Biochemist: The target is a transcription initiation protein from Actinomycetes, or possibly one domain of it: MKYVMFVVHEEDATDADHASAPDVEAWFAEMRDRGTYVSGTRLHERETATTIRVRGGEMVVSDGPFTEAKEWVAGFAVLECADLDEAIEVASKNPAAHYGRVEVRPIHSSDTFE

The starting design is a 69-residue minibinder: SSPEEQLQEKFQDLYEVMKYLVELFIKRNGGNVTEEQIEGYIAEILADFRGMFTEDEFKRFLKFVEKKS

Predicted structure:
């Protein structure tokens, strides 16, 4: 079964979190050895946005995104796993799970979107 | 499976990922996004996906996406 693993970065990750994270090259080597990695890429990094509001006839300009600023999806991987338990296992070994989080969702190539 | 079947499977998989990314974009913005904003975000996703393909494959992927929309 195929799963998408979203890599979510957190602004508040500590230096200790990054230092304790597993090696990303070791993760890819294991995924290659097990045949679980299908594809993936890094997504465009979230940039600081400028938000403009008008209140009481006054323009208010602020820095920052208008959504949650502390977490963003930085990338994804498509995984081929036997089941959700394997998807969770391999996702938990990804370094992003140690300084941010990973989200795993099943995908079906033939599913109809309704 | 054949190389062509694998490529078509990759197209479908990445199309489903793109739909999830758009869903997250809409949800994160409180559901209040324009079609122009969605089209702009899709263009950013496609630019990010370009490195996952050869030039020929990417042109074919763009046609695949257009047929689905």
């Amino acid at each position: 079964m195929k799963y998408v693993m979203f890599v979510v970065h957190e602004e508040d990750a500590t230096d200790a979190d990054h230092a304790s994270a597993p090696d990303v090259e070791a993760w890819f080597a294991e995924m290659r050895d097990r045949g679980t990695y299908v594809s993936g890429t890094r997504l465009h990094e979230r940039e600081t946005a400028t938000t403009i509001r008008v209140r009481g006839g006054e323009m208010v300009v602020s820095d920052g995104p208008f959504t949650e600023a502390k977490e963003w999806v930085a990338g994804f991987a498509v995984l081929e796993c036997a089941d959700l338990d394997e998807a969770i296992e391999v996702a938990s070994k990804n370094p992003a799970a140690h300084y941010g989080r990973v989200e795993v969702r099943p995908i079906h190539s033939s599913d109809t979107f309704e | 499976s054949s190389p062509e079947e694998q490529l078509q499977e990759k197209f479908q998989d990445l199309y489903e990922v793109m739909k999830y990314l758009v869903e997250l974009f809409i949800k994160r913005n409180g559901g209040n996004v324009t079609e122009e904003q969605i089209e702009g975000y899709i263009a950013e996703i496609l630019a990010d996906f370009r490195g996952m393909f050869t030039e020929d494959e990417f042109k074919r992927f763009l046609k695949f996406v257009e047929k689905k929309s």

Where does it sit?

Structural biologist: Across the target's sheet and adjoining loops. Binder helix 1 covers the target's hydrophobic Val4, Phe6 and Phe76, with salt bridges to Lys2 and Arg105, while helix 2 lies along the target's Ser39 to His44 stretch. These structures and all effects on binding are computed predictions, not measurements.

Biochemist: Does swapping the binder's Asn29 to Tyr and Asp48 to Ile strengthen binding?

Structural biologist: No, predicted binding gets weaker. Tyr29 rests against target Phe66, where Asn only grazed Thr67. But Ile48, on helix 2, keeps only target Leu43, losing Asp's packing and backbone hydrogen bond with His44, and binder Phe49 leaves target Thr41. Neither swap can be blamed alone.

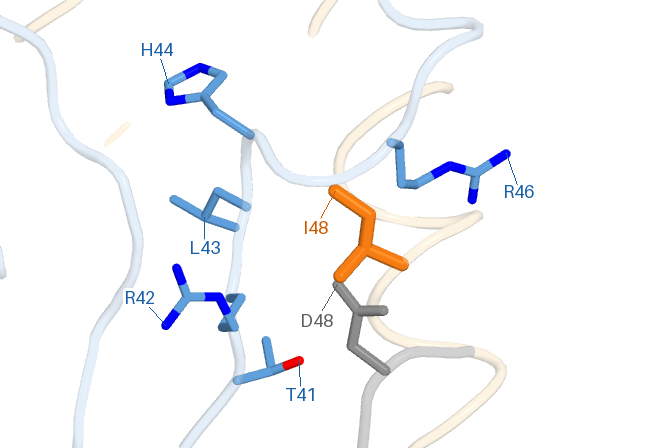
Asp48 to Ile near target Leu43 and His44, with the old side chain gray, the new one orange and target residues blue. Here and below, any dashes link polar atoms that lie close in one sampled model; the discussion ignores those that don't recur across predictions.

Biochemist: What does Asp48 to Val alone do to affinity?

Structural biologist: It lowers predicted affinity sharply, leaving no reliable bound arrangement. Valine's side chain cannot hydrogen-bond to the target's His44 backbone, a likely cause.

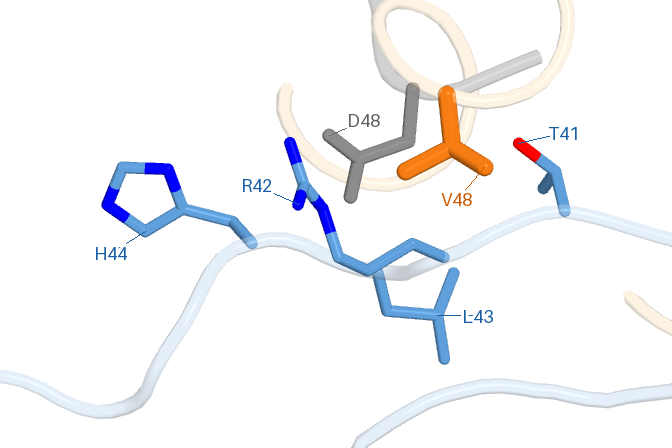
Asp48 to Val, overlaid on the earlier pose beside target Leu43 and His44.

Biochemist: Tell me the impact of Asp13 to Pro.

Structural biologist: Predicted binding strength drops steeply, and the binder cannot be placed with confidence. Asp13 forms a salt bridge with target Lys2. Proline removes that and, probably more importantly, disrupts helix 1's backbone hydrogen bonding.

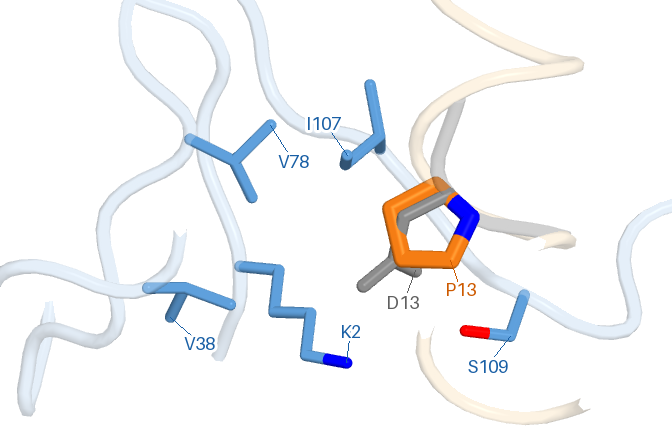
Asp13 to Pro, overlaid on the earlier pose near target Lys2 and Ile107.

Biochemist: Would you anticipate the Asp48 to Lys candidate binding less well than the running best?

Structural biologist: Yes, much weaker binding is expected, with no dependable pose. A long, positive side chain presumably cannot replace aspartate as a hydrogen-bond acceptor at the target's His44 backbone.

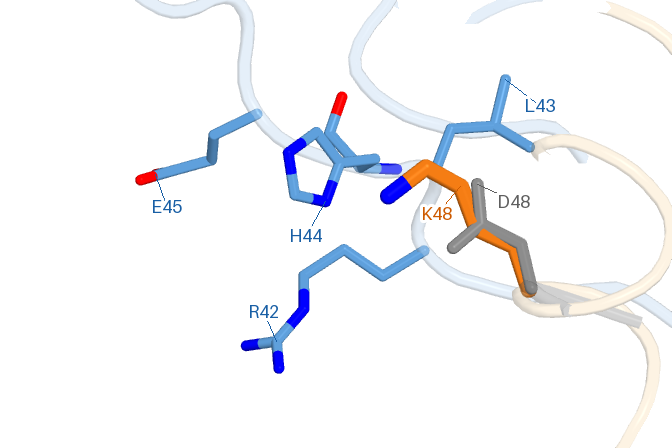
Asp48 to Lys, overlaid on the earlier pose near target Arg42 and His44.

Biochemist: Does the candidate with Leu14 to Val and Tyr20 to Glu bind more tightly?

Structural biologist: No, modelled binding is far weaker, and the placement uncertain. Leu14 normally touches target Phe76, while Tyr20 covers target Val4 and Phe6 and hydrogen-bonds to the Pro106 backbone. Shrinking one and charging the other probably spoils this hydrophobic patch, though their shares are unknown.

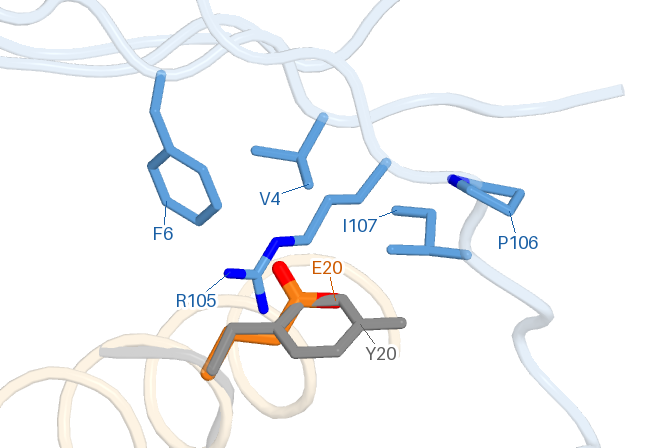
Tyr20 to Glu, overlaid on the earlier pose near target Val4, Phe6 and Pro106.

Biochemist: Does Glu9 to Ile strengthen binding?

Structural biologist: No, predicted binding gets far weaker, without a convincing pose. Isoleucine cannot keep Glu9's salt bridge to target Lys2, though that contact alone may not explain so large a drop.

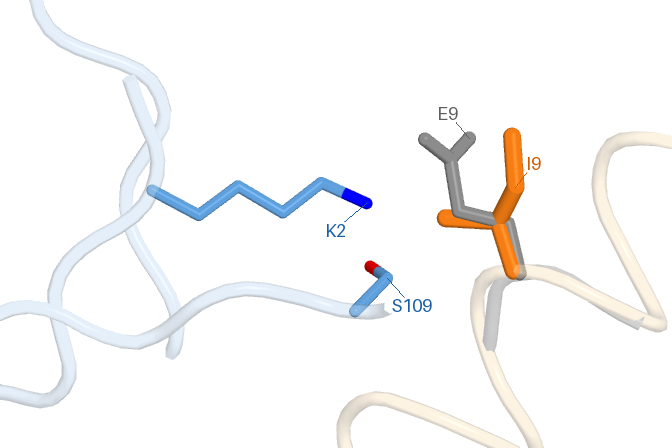
Glu9 to Ile, overlaid on the earlier pose near target Lys2 and Ser109.

Biochemist: What does Leu21 to Trp do to affinity?

Structural biologist: It greatly lowers computed affinity, and no trustworthy complex emerges. Leu21, on helix 1, nestles among target Phe6, Leu43 and Val73, where tryptophan is probably too bulky.

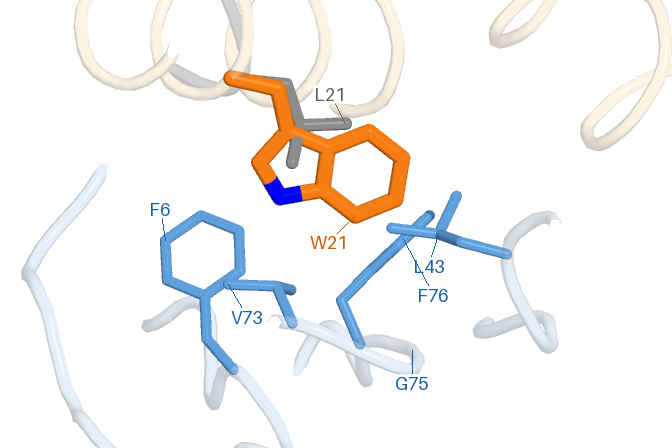
Leu21 to Trp, overlaid on the earlier pose among target Phe6, Leu43 and Val73.

Biochemist: What is the impact of Leu21 to Ile with Glu44 to Gln?

Structural biologist: Predicted binding strength increases, so this candidate replaces the start as the running best. Ile21 keeps target Phe6 and Leu43 but lets go of Val73. On helix 2, Gln44 leans against target His44, where Glu had no lasting contact, and binder Leu24 gains target Phe6. Either swap, or both, could be responsible.

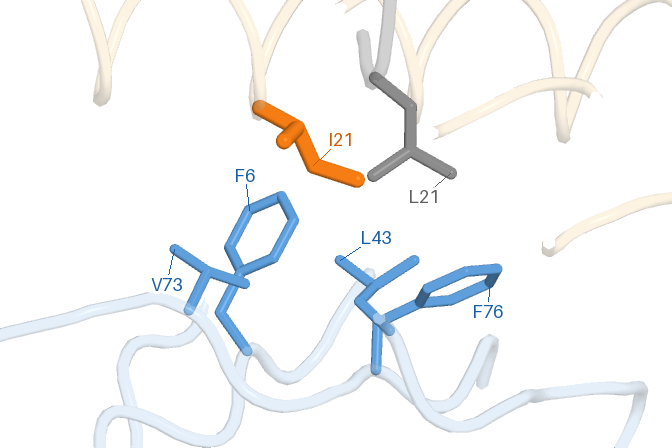
Leu21 to Ile among target Phe6, Leu43, Val73 and Phe76.

Biochemist: Would you expect adding Lys27 to Glu to weaken binding?

Structural biologist: No, better binding is expected, and the swap is carried forward. Lys27, on helix 1, has no stable partner, and Glu27 only brushes target Arg105. Replacing a positive charge with a negative one near that arginine plausibly helps, even with little contact.

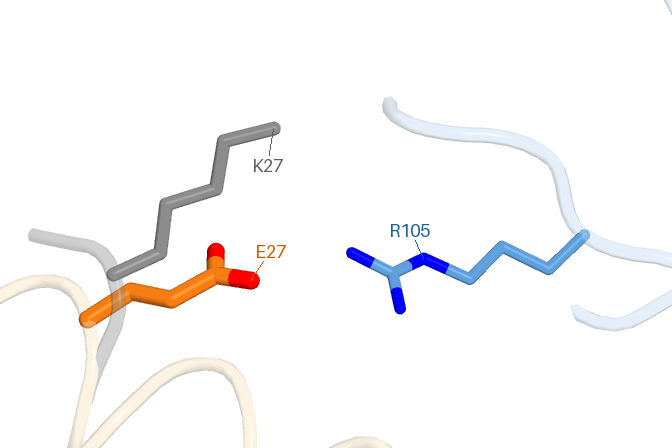
Lys27 to Glu near target Arg105.

Biochemist: Does the Arg28 to Phe candidate bind more tightly than the running best?

Structural biologist: Yes, it is predicted to, and it becomes the running best. Arg28 lies against target Glu71 and Trp72, hydrogen-bonding to the Glu71 backbone. Phe28 gives up that bond but keeps both neighbours and adds target Val8 and Arg101, so broader packing seems to outweigh the loss. Binder Glu16 also gains a hydrogen bond to the target's His108 backbone, and binder Ile21 reaches target Phe76.

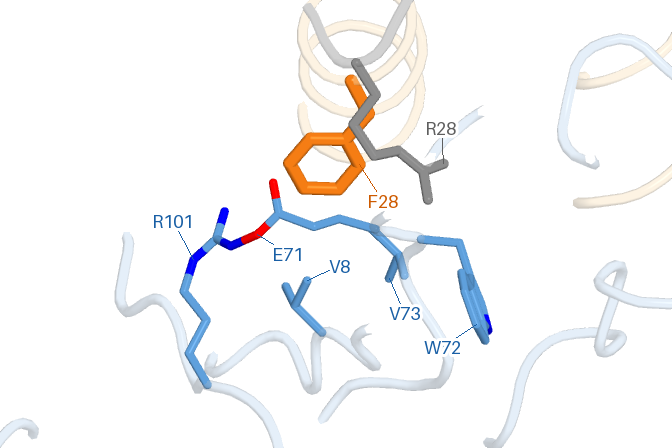
Arg28 to Phe among target Val8, Glu71, Trp72 and Arg101.

Biochemist: Does Glu16 to Arg with Asp48 to Leu strengthen binding?

Structural biologist: No, predicted binding gets far weaker. Arg16 touches target Ile107 and His108 but loses Glu's hydrogen bonds to the His108 and Ser109 backbone. Leu48 keeps target Leu43 and loses His44. Binder Gln44 and Ile21 also lose target His44 and Phe76 respectively. The earlier swaps make position 48 my suspect, though this pair cannot prove it.

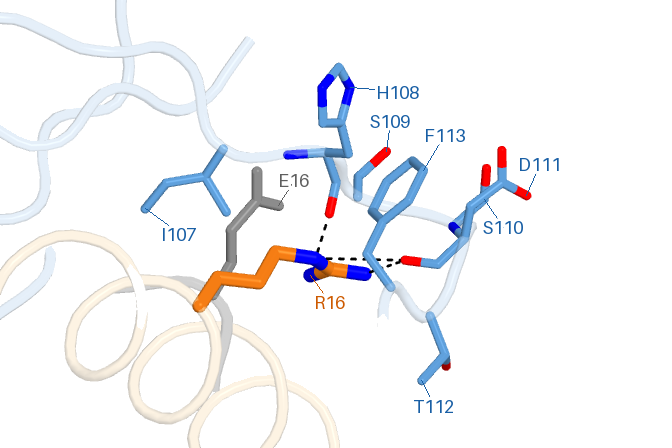
Glu16 to Arg beside target Ile107, His108 and Ser109.

Biochemist: What do Glu9 to Trp and Asp13 to Ile together do to affinity?

Structural biologist: Nothing meaningful; predicted affinity holds steady, and the running best stays. Both salt bridges to target Lys2 go, but Trp9 meets target Phe113, and Ile13 contacts target Lys2, Val78, Ile107 and Phe113. Hydrophobic packing apparently compensates for the lost charge pairing.

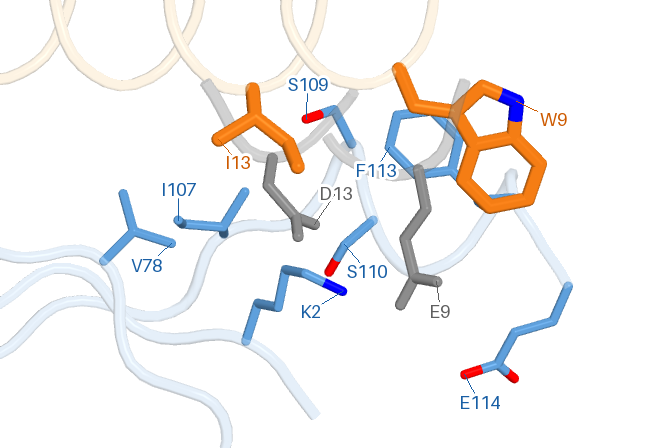
Glu9 to Trp and Asp13 to Ile near target Lys2, Val78, Ile107 and Phe113.

Biochemist: Tell me the impact of Val17 to Glu.

Structural biologist: Computed binding strength falls heavily, with no settled pose. Val17 sits on target Val4, Phe6 and Phe76, where burying a carboxylate would likely cost its hydration without offering a polar partner.

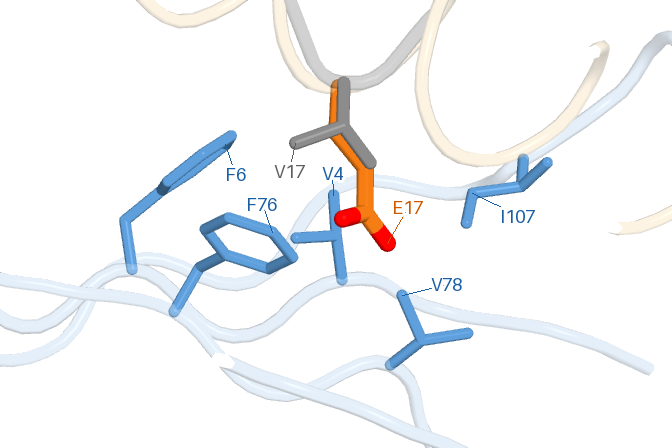
Val17 to Glu, overlaid on the earlier pose against target Val4, Phe6 and Phe76.

Biochemist: Would you anticipate weaker binding from Glu16 to Ile?

Structural biologist: No, comparable binding is predicted, and the swap is not kept. Ile16 retains target Ile107 but loses the backbone hydrogen bonds to His108 and Ser109, while binder Leu24 gains target Arg105. Those bonds appear dispensable.

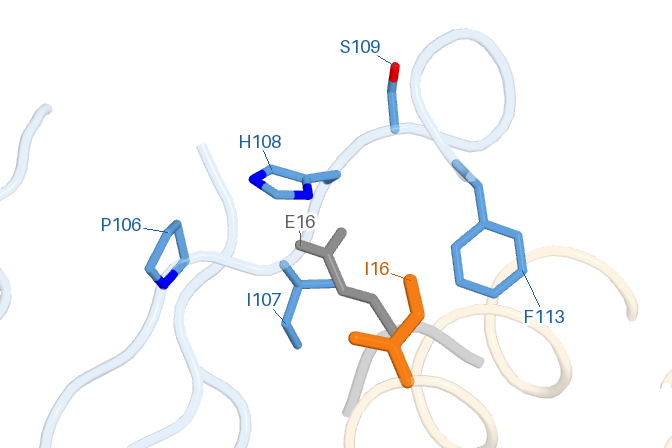
Glu16 to Ile beside target Ile107, His108 and Ser109.

Biochemist: Does the Glu16 to Val candidate bind more tightly?

Structural biologist: No, modelled binding is essentially unchanged, so Glu16 stays. Valine gains and loses the same contacts as isoleucine, suggesting that modest packing against target Ile107 suffices.

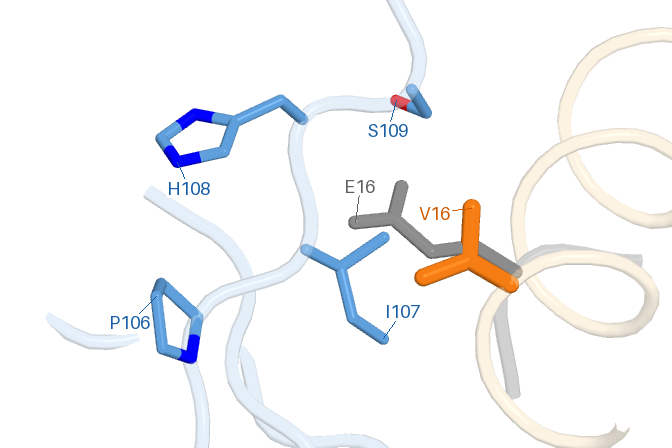
Glu16 to Val beside target Ile107, His108 and Ser109.

Biochemist: Does Ile21 to Trp strengthen binding?

Structural biologist: No, predicted binding gets far weaker, and the binder has no reliable placement. Ile21 fits against target Phe6, Leu43 and Phe76, a space that again seems too small for tryptophan.

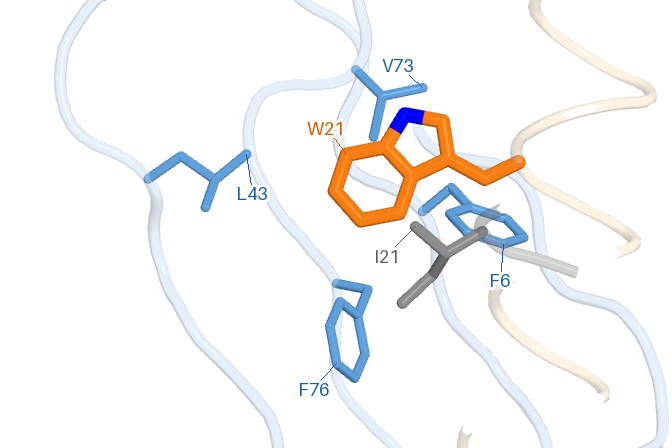
Ile21 to Trp, overlaid on the earlier pose among target Phe6, Leu43 and Phe76.

Biochemist: Which candidate ranks highest overall?

Structural biologist: The one carrying Leu21 to Ile, Lys27 to Glu, Arg28 to Phe and Glu44 to Gln. It has a confidently modelled interface and is predicted to bind far better than the start: SSPEEQLQEKFQDLYEVMKYIVELFIEFNGGNVTEEQIEGYIAQILADFRGMFTEDEFKRFLKFVEKKS

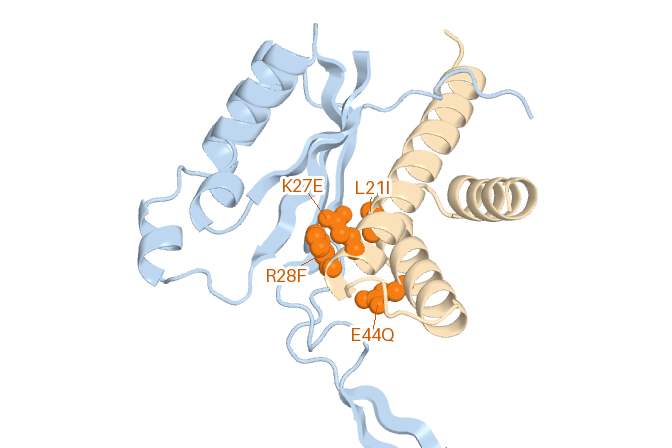
The whole final complex, with the target pale blue, the binder pale orange and side chains differing from the start as orange spheres.

Biochemist: So what does this target want from a binder?

Structural biologist: The predictions favor a hydrophobic face on helix 1, with aliphatic Leu14, Val17, Ile21 and Leu24 and aromatic Tyr20 covering the patch around target Val4, Phe6 and Phe76. They also favor phenylalanine at binder position 28, beside target Trp72, and acidic residues at binder positions 23 and 27, near target Arg105. On helix 2, Phe49 and Met52 cover target Thr41 and Phe76, while Asp48 hydrogen-bonds to the target's His44 backbone. Every candidate replacing that aspartate fares worse.

There is more freedom at binder position 16, which accepts Glu, Ile or Val, and at 9 and 13, where Trp and Ile together match the acidic pair. The predictions argue against Ile9 alone, proline within helix 1, tryptophan at 21, and charge buried in the hydrophobic centre, as at 17.